# Antibody mutations against a DUF1805 domain-containing protein

The target, an archaeal DUF1805 domain-containing protein: MKTQTISLEKGKVTGYCIDLGKAPLLIIQAKKGYVMCGYLNMNAANKIGDIAGKVTGVKTFDEMLNAGVVEVSENAKLTGLTQGMNVKDFLNVLL

The starting antibody Fv, numbered sequentially along each chain: VH: QVQLVQSGAEVKKPGASVKVSCKASGYPFTTYEMNWVRQAPRQGLEWMGMIDLSDGTTRYAQKFKDRVTMTRDTSTSTVYMELSSLRSEDTAVYYCARPFVDSKTEELKYYWGQGTLVTVSS VL: DIVMTQTPLSLSVTPGQPASISCRSSESVLLNGFFNTLYWYLHKPGQPPQLLIYLGSNRASGVPDRFSGSGSGTDFTLKISRVEAEDVGVYYCMQNFRGRMTFGGGTKVEIK

This is the structural model for those sequences.
């Protein structure tokens, strides 16, 4: 498993990457929530009550950070987080 | 530019129904939820419910759940709120409103329609 | 639903003097231990409500720095350090903790 500290404008987040062979499992975690790749299930995040965003089609932390969020959890919506936000902006809310 | 344009004022009799529309423009229609809020004369703001524009899921305030129906038409980018069994106390200005996070400032904003006056009188 | 109790019901303020508005919720609105899902609006006649403060204490863009929000959980305060003529209107707190908005009863602010 690869772990990377990523500096954002207003703080730091932690990236986790597991190479699964055809595509990596990617998560970038902040203090108050996270962004996950397409391998992970938003319905599960909603059942637990997580503040989460999801992106698809990314293979690196840099691609993920520059991607647009395609799904958001119900609790993420309560904070004003929405689909279409850039992942950096999404994570900055969660620092 | 995000705009929410609502249908015009209506006059109804007690027991009737009203259907107020809210046409959205300037953004991807299904990206945000749409909320409905009303204000009766000399009263405060009162939330009626919301509709998730991506899947049509609704959530209604307990006070209105038996009388309100919210729907969307993605082909016209329009949200509807229908209130049935109208009473005189339903006389109010009805607003559609939606959240928006400015991607540059990360600030939550709410965009509001201009309001629709519904008058219920005998 | 969560009941929002707002005090006072009205304020009559000399220009340049401070104002303070209290909002209390019947249940905590602190989401996941991090986000106070509490908002302050100014509503002027003939206009839609204007957002002043979001998530308990964040000032919305274009809102003067004389406005500040504070508090957590169930008890929140909006302060105006020096009331000006354009600040006249009805102030509302709002929560959306469970995706269900409720508003306080409003505080009418007037200039003496």
């Amino acid at each position: 498993m690869k772990t990377q500290t990523i500096s954002l404008e207003k703080g730091k987040v932690t990236g986790y990457c597991i190479d699964l062979g055809k595509a990596p499992l990617l998560i970038i975690q902040a203090k108050k929530g996270y962004v996950m790749c397409g391998y992970l299930n938003m319905n599960a995040a909603n059942k637990i009550g997580d503040i989460a965003g999801k992106v698809t089609g990314v293979k690196t932390f840099d691609e993920m950070l520059n991607a647009g969020v395609v799904e958001v959890s119900e609790n993420a919506k309560l904070t004003g987080l929405t689909q279409g936000m850039n992942v950096k902006d999404f994570l900055n809310v969660l620092l | 530019q995000v705009q929410l344009v609502q249908s015009g004022a209506e006059v109804k009799k007690p027991g009737a129904s009203v259907k107020v529309s809210c046409k959205a423009s300037g953004y991807p229609f299904t990206t945000y939820e749409m909320n409905w809020v009303r204000q009766a004369p000399r009263q405060g703001l009162e939330w009626m419910g919301m509709i998730d524009l991506s899947d049509g899921t609704t959530r209604y305030a307990q006070k209105f759940k038996d009388r309100v129906t919210m729907t969307r038409d993605t082909s016209t980018s329009t949200v509807y709120m229908e209130l049935s069994s109208l009473r005189s106390e339903d006389t109010a200005v009805y607003y559609c409103a939606r959240p928006f996070v400015d991607s540059k400032t990360e600030e939550l904003k709410y965009y509001w329609g201009q309001g629709t006056l519904v008058t219920v009188s005998s | 639903d969560i009941v929002m109790t707002q005090t006072p019901l009205s304020l009559s303020v000399t220009p340049g003097q401070p104002a303070s508005i209290s909002c209390r919720s019947s249940e905590s609105v602190l989401l996941n231990g991090f986000f106070n899902t509490l908002y302050w609006y100014l509503h002027k006649p003939g206009q839609p409500p204007q957002l002043l403060i979001y998530l308990g204490s964040n000032r919305a863009s274009g809102v003067p720095d004389r406005f500040s929000g504070s508090g957590s959980g169930t008890d929140f305060t909006l302060k105006i350090s020096r009331v000006e003529a354009e600040d006249v209107g009805v102030y509302y707190c709002m929560q959306n903790f469970r995706g269900r908005m409720t508003f306080g009863g409003g505080t009418k602010v007037e200039i003496k």

All structures and binding outcomes here are computed predictions rather than measurements.

## 1. Light-chain F35→D

What does light-chain F35→D do to binding?

Predicted binding falls sharply. In the parent, the best design so far, this CDR-L1 ring lies against the target's K32, I51, T79, V93 and L94. The candidate has no reliable pose, probably because a small, charged aspartate suits this largely nonpolar patch poorly. F35 stays.

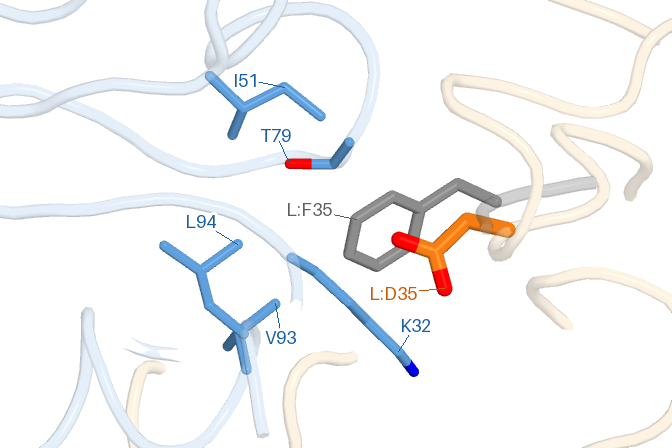
Light-chain F35→D overlaid on the parent's pose, with the old side chain gray, the new one orange, and target K32, I51, T79, V93 and L94 blue. The close-ups each come from a single predicted structure, whose polar contacts are dashed; the text goes by what most predictions agree on, which may be fewer bonds.

## 2. Light-chain N32→S

Does light-chain N32→S leave binding increased, decreased or unchanged?

Greatly decreased, in the prediction. This CDR-L1 asparagine hydrogen-bonds to the backbone of target G49 and rests against target I51. Serine may be too short to make that bond, though the candidate's placement is too uncertain to tell. N32 is kept.

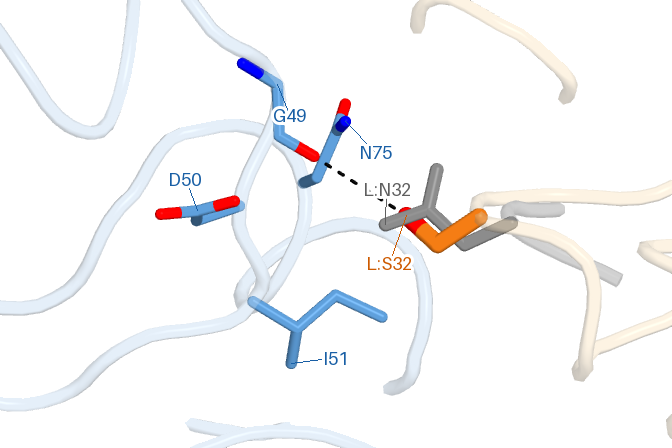
Light-chain N32→S beside target G49, D50, I51 and N75.

## 3. Heavy-chain Y32→G and E106→L

Is it true that the candidate with heavy-chain Y32→G and E106→L binds less tightly than the parent?

No, it is predicted to bind more tightly, and it becomes the parent. In CDR-H3, E106 forms a salt bridge with target K10 but sits against the similarly negative target D89. Leucine contacts both and also reaches the target's N92 and V93. In CDR-H1, glycine gives up most of the tyrosine's contact with target T82.

Trading charge repulsion for nonpolar contact plausibly helps, but the mutations arrive together, so neither can take the credit.

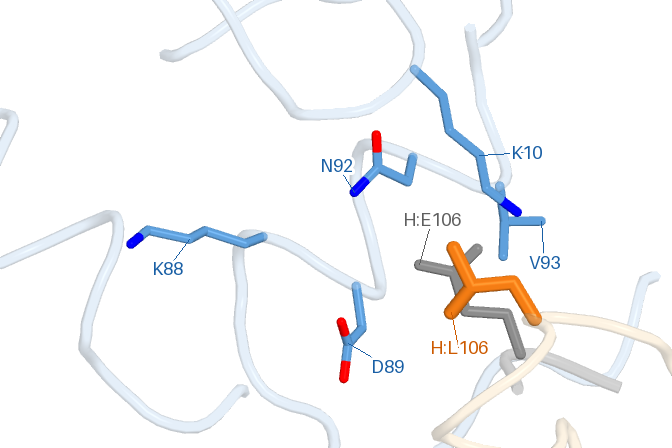
Heavy-chain E106→L among target K10, K88, D89, N92 and V93.

## 4. Heavy-chain S103→T

Does heavy-chain S103→T compromise binding?

No, modelled binding is about the same. Serine and threonine both only graze target D89 from CDR-H3, so the extra methyl group seems to add little here. The parent stands.

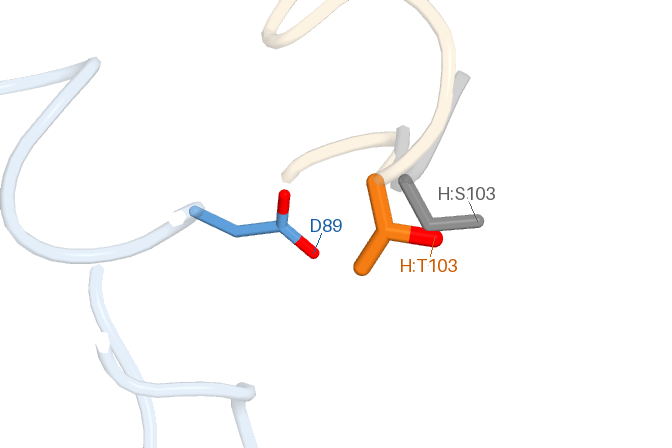
Heavy-chain S103→T near target D89.

## 5. Heavy-chain V101→L

What is the consequence of heavy-chain V101→L for binding?

Predicted binding is enhanced, and the mutation is carried forward. This CDR-H3 valine meets the target's loop residues G80 and M85. Leucine keeps those contacts and adds target L81, suggesting that a longer nonpolar side chain fills the space better.

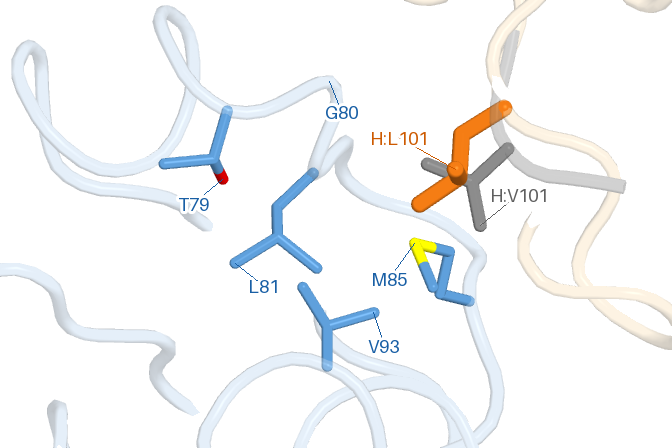
Heavy-chain V101→L with target T79, G80, L81, M85 and V93.

## 6. Light-chain F35→I

With light-chain F35→I, does binding rise, fall or hold?

It is predicted to fall steeply, so F35 remains. Isoleucine still touches target K32 and T79 but misses I51, V93 and L94. Nearby, light-chain L31 loses target L78, and light-chain N32 loses target I51. Being hydrophobic is apparently insufficient without the ring's breadth.

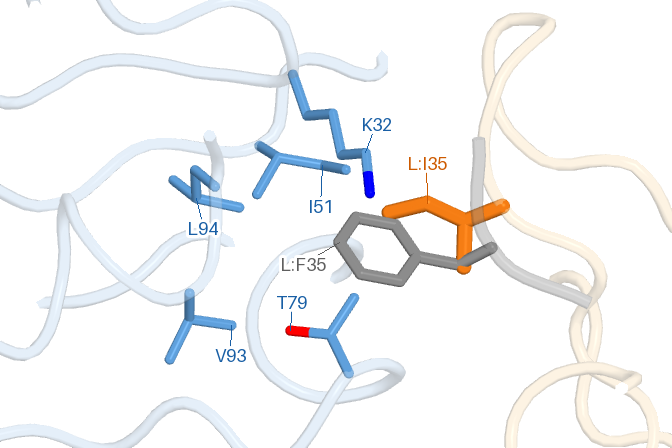
Light-chain F35→I with target K32, I51, T79, V93 and L94.

## 7. Light-chain F35→S

The light-chain F35→S candidate binds less tightly than the parent: true or false?

True, and by a wide predicted margin. The ring's contacts around target I51 and L94 give way to a complex that cannot be modelled with confidence. Serine is uncharged, so the lost aromatic bulk is the likeliest explanation shared with aspartate and isoleucine. The parent is retained.

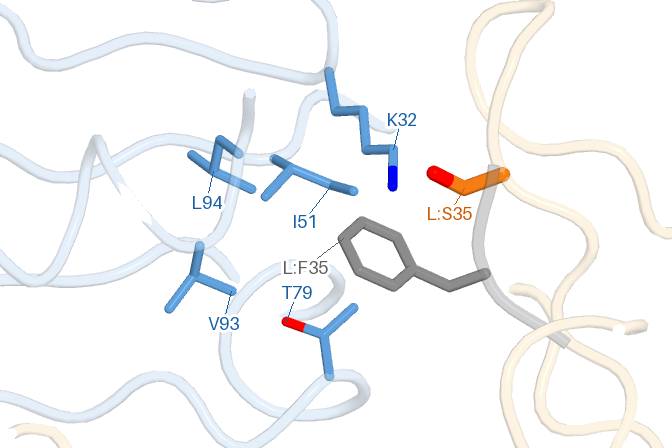
Light-chain F35→S with target K32, I51, T79, V93 and L94.

## 8. Heavy-chain T30→S

Is binding harmed by heavy-chain T30→S?

No, it is expected to stay roughly level. The CDR-H1 threonine only brushes target Q83, and serine makes no lasting contact, so little seems to be at stake. The mutation is not adopted.

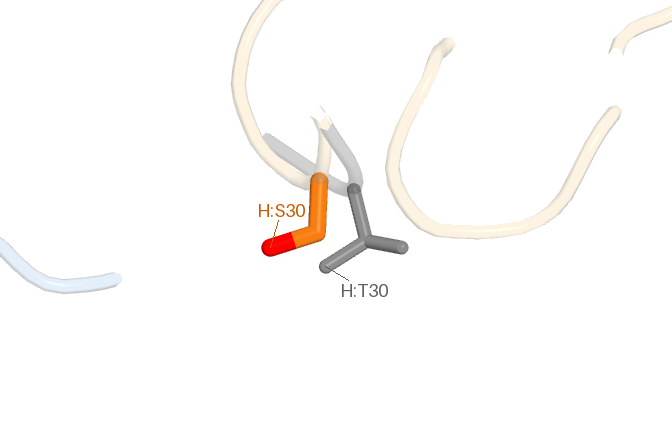
Heavy-chain T30→S, with no target residue near enough to draw.

## 9. Light-chain F34→G and N96→A

How do light-chain F34→G and N96→A together affect binding?

Computed binding is much reduced, and both are dropped. In CDR-L1, F34 lies against target K31 and K32, contacts that glycine cannot sustain. Light-chain N32 also loses target I51 while gaining a hydrogen bond to the backbone of target I48. Position 96, in CDR-L3, skims target L78 either way. The missing ring is the likelier cause, although this pair does not isolate it.

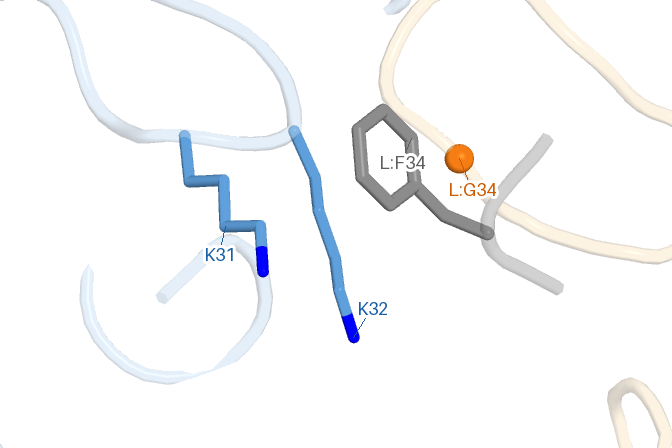
Light-chain F34→G beside target K31 and K32.

## 10. Heavy-chain S103→T

On the parent that now carries heavy-chain L101, does heavy-chain S103→T increase binding, decrease it or leave it unchanged?

It increases predicted binding and is kept. Where serine hardly reaches target D89, threonine now settles against it, although heavy-chain L101 loses target L81. The same mutation is neutral in candidate 4, so the nearby leucine may position CDR-H3 in a way that makes the methyl group useful.

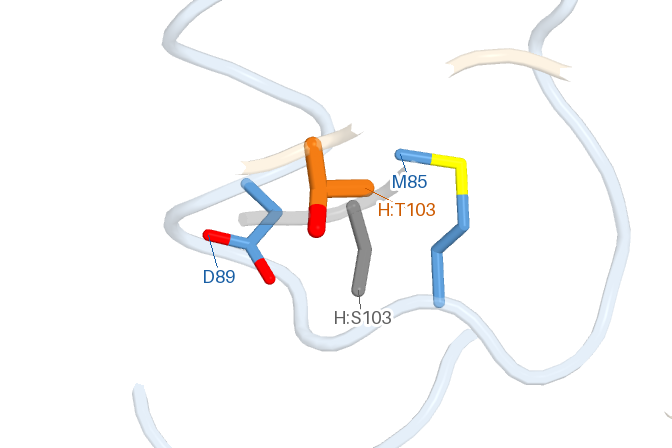
Heavy-chain S103→T near target M85 and D89.

## 11. Light-chain F34→Q

Is it true that light-chain F34→Q loosens the parent's hold?

Yes, predicted binding is far weaker, and F34 stays. Glutamine keeps the contact with target K32 but loses K31, and a hydrogen bond gained between light-chain Y39 and the backbone of target L78 does not compensate. An aromatic face probably suits the lysines' long carbon chains and positive tips better than an amide does.

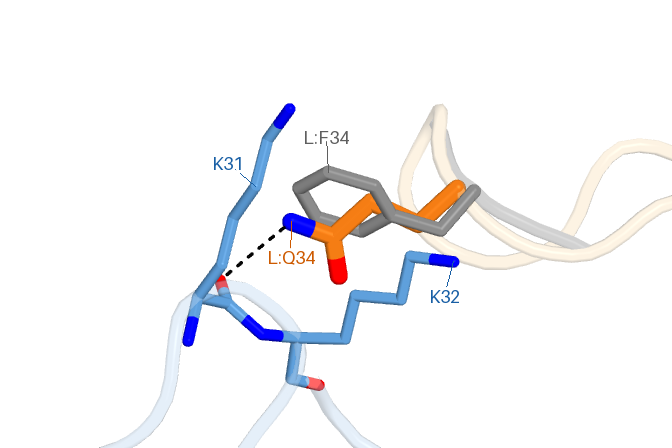
Light-chain F34→Q beside target K31 and K32.

## 12. Light-chain T37→L and F97→L

Do light-chain T37→L and F97→L compromise binding?

They don't; they strengthen it in the model, and both enter the parent. In CDR-L1, T37 scarcely meets target L78, whereas leucine presses against it, and light-chain L31 gives up its own contact there. Position 97, in CDR-L3, remains marginal to target L78. The new leucine pairing at position 37 could explain the gain, but neither mutation is tested alone.

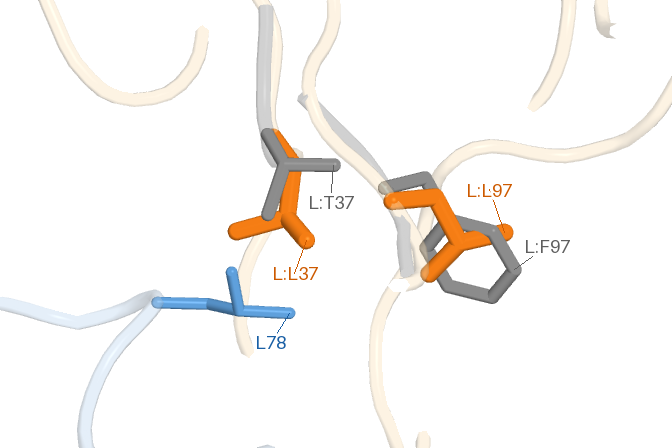
Light-chain T37→L and F97→L around target L78.

## 13. Heavy-chain P99→L and D102→N

What happens to binding with heavy-chain P99→L and D102→N?

Predicted binding is essentially unaltered, so the parent stands. Within CDR-H3, L99 reaches target L78, which proline does not, while position 102 has no steady contact before or after. Heavy-chain L108 gains target T79, but heavy-chain L101 and L106 lose target M85 and N92 respectively, and heavy-chain E33 nears the like-charged target E74. Gains and losses may cancel.

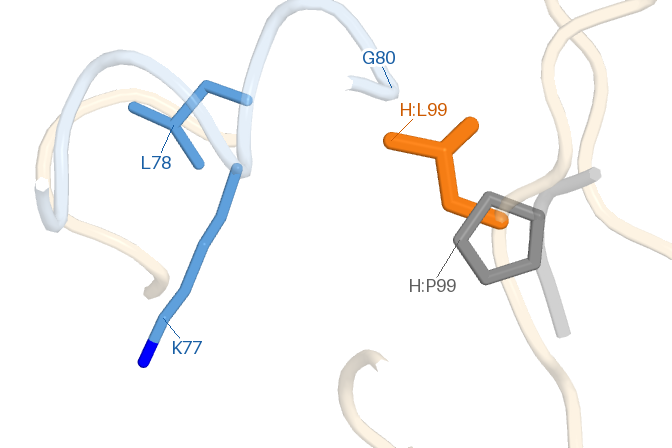
Heavy-chain P99→L with target K77, L78 and G80.

## 14. Light-chain L31→Y

Is binding higher, lower or unchanged after light-chain L31→Y?

Far lower, by prediction, so L31 is retained. This CDR-L1 leucine fits against target I51 and N75, while the tyrosine candidate yields no dependable pose. Its larger ring may crowd the site, but there are no contacts to confirm that.

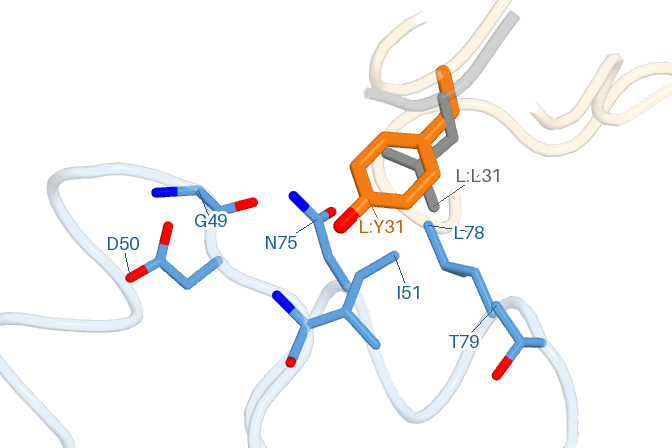
Light-chain L31→Y overlaid on the parent's pose, near target G49, D50, I51, N75, L78 and T79.

## 15. Heavy-chain L108→Y

The heavy-chain L108→Y candidate binds less tightly than the parent: true or false?

True, its modelled binding is weaker, and it is set aside. This CDR-H3 leucine lightly touches target L78, T79 and G80. Tyrosine sits more firmly on T79 and G80, but heavy-chain T103 loses target D89. Accommodating the ring may disturb the rest of the loop.

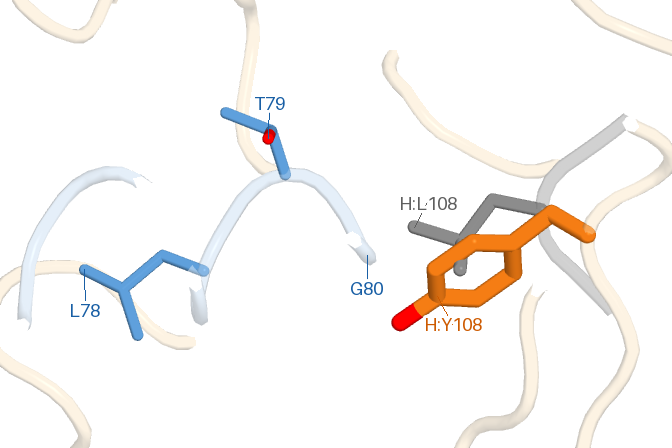
Heavy-chain L108→Y with target L78, T79 and G80.

## The resulting design and what the target wants

Candidate 12 is the best overall: VH: QVQLVQSGAEVKKPGASVKVSCKASGYPFTTGEMNWVRQAPRQGLEWMGMIDLSDGTTRYAQKFKDRVTMTRDTSTSTVYMELSSLRSEDTAVYYCARPFLDTKTLELKYYWGQGTLVTVSS VL: DIVMTQTPLSLSVTPGQPASISCRSSESVLLNGFFNLLYWYLHKPGQPPQLLIYLGSNRASGVPDRFSGSGSGTDFTLKISRVEAEDVGVYYCMQNLRGRMTFGGGTKVEIK

It carries heavy-chain Y32→G, V101→L, S103→T and E106→L, with light-chain T37→L and F97→L. Its interface is confidently modelled, and its predicted binding is far better than the start's.

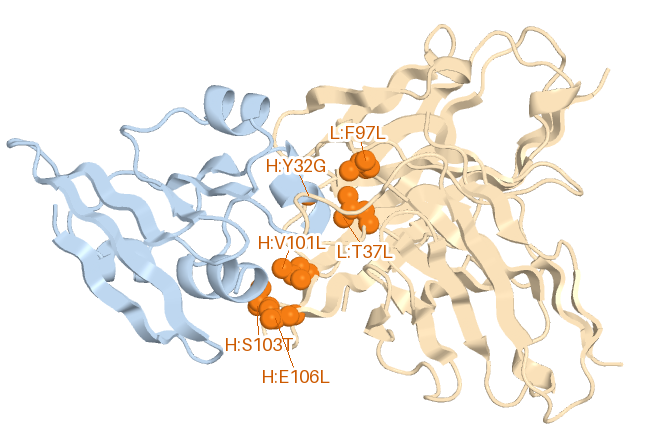
The whole final complex, with the target pale blue, the antibody pale orange, and side chains that differ from the start as orange spheres.

The predictions favor a light-chain CDR-L1 with aromatic anchors: F35 across target K32, I51, T79 and L94, and F34 against target K31 and K32. Beside them, they favor light-chain N32 for its hydrogen bond to the target's G49 backbone, and light-chain L31 against target I51 and N75. Light-chain L37, introduced together with L97, covers target L78.

In the heavy chain, they favor moderately sized, uncharged CDR-H3 residues: L101 on target G80 and M85, T103 on target D89 once L101 is present, and L106, introduced together with G32, on target N92. Heavy-chain D52 and R59 form salt bridges with target K77 and E74 respectively, though no candidate tests them.

The predictions argue against smaller, nonaromatic residues at light-chain 34 and 35, serine at light-chain 32, and bulky tyrosine at light-chain 31 or heavy-chain 108.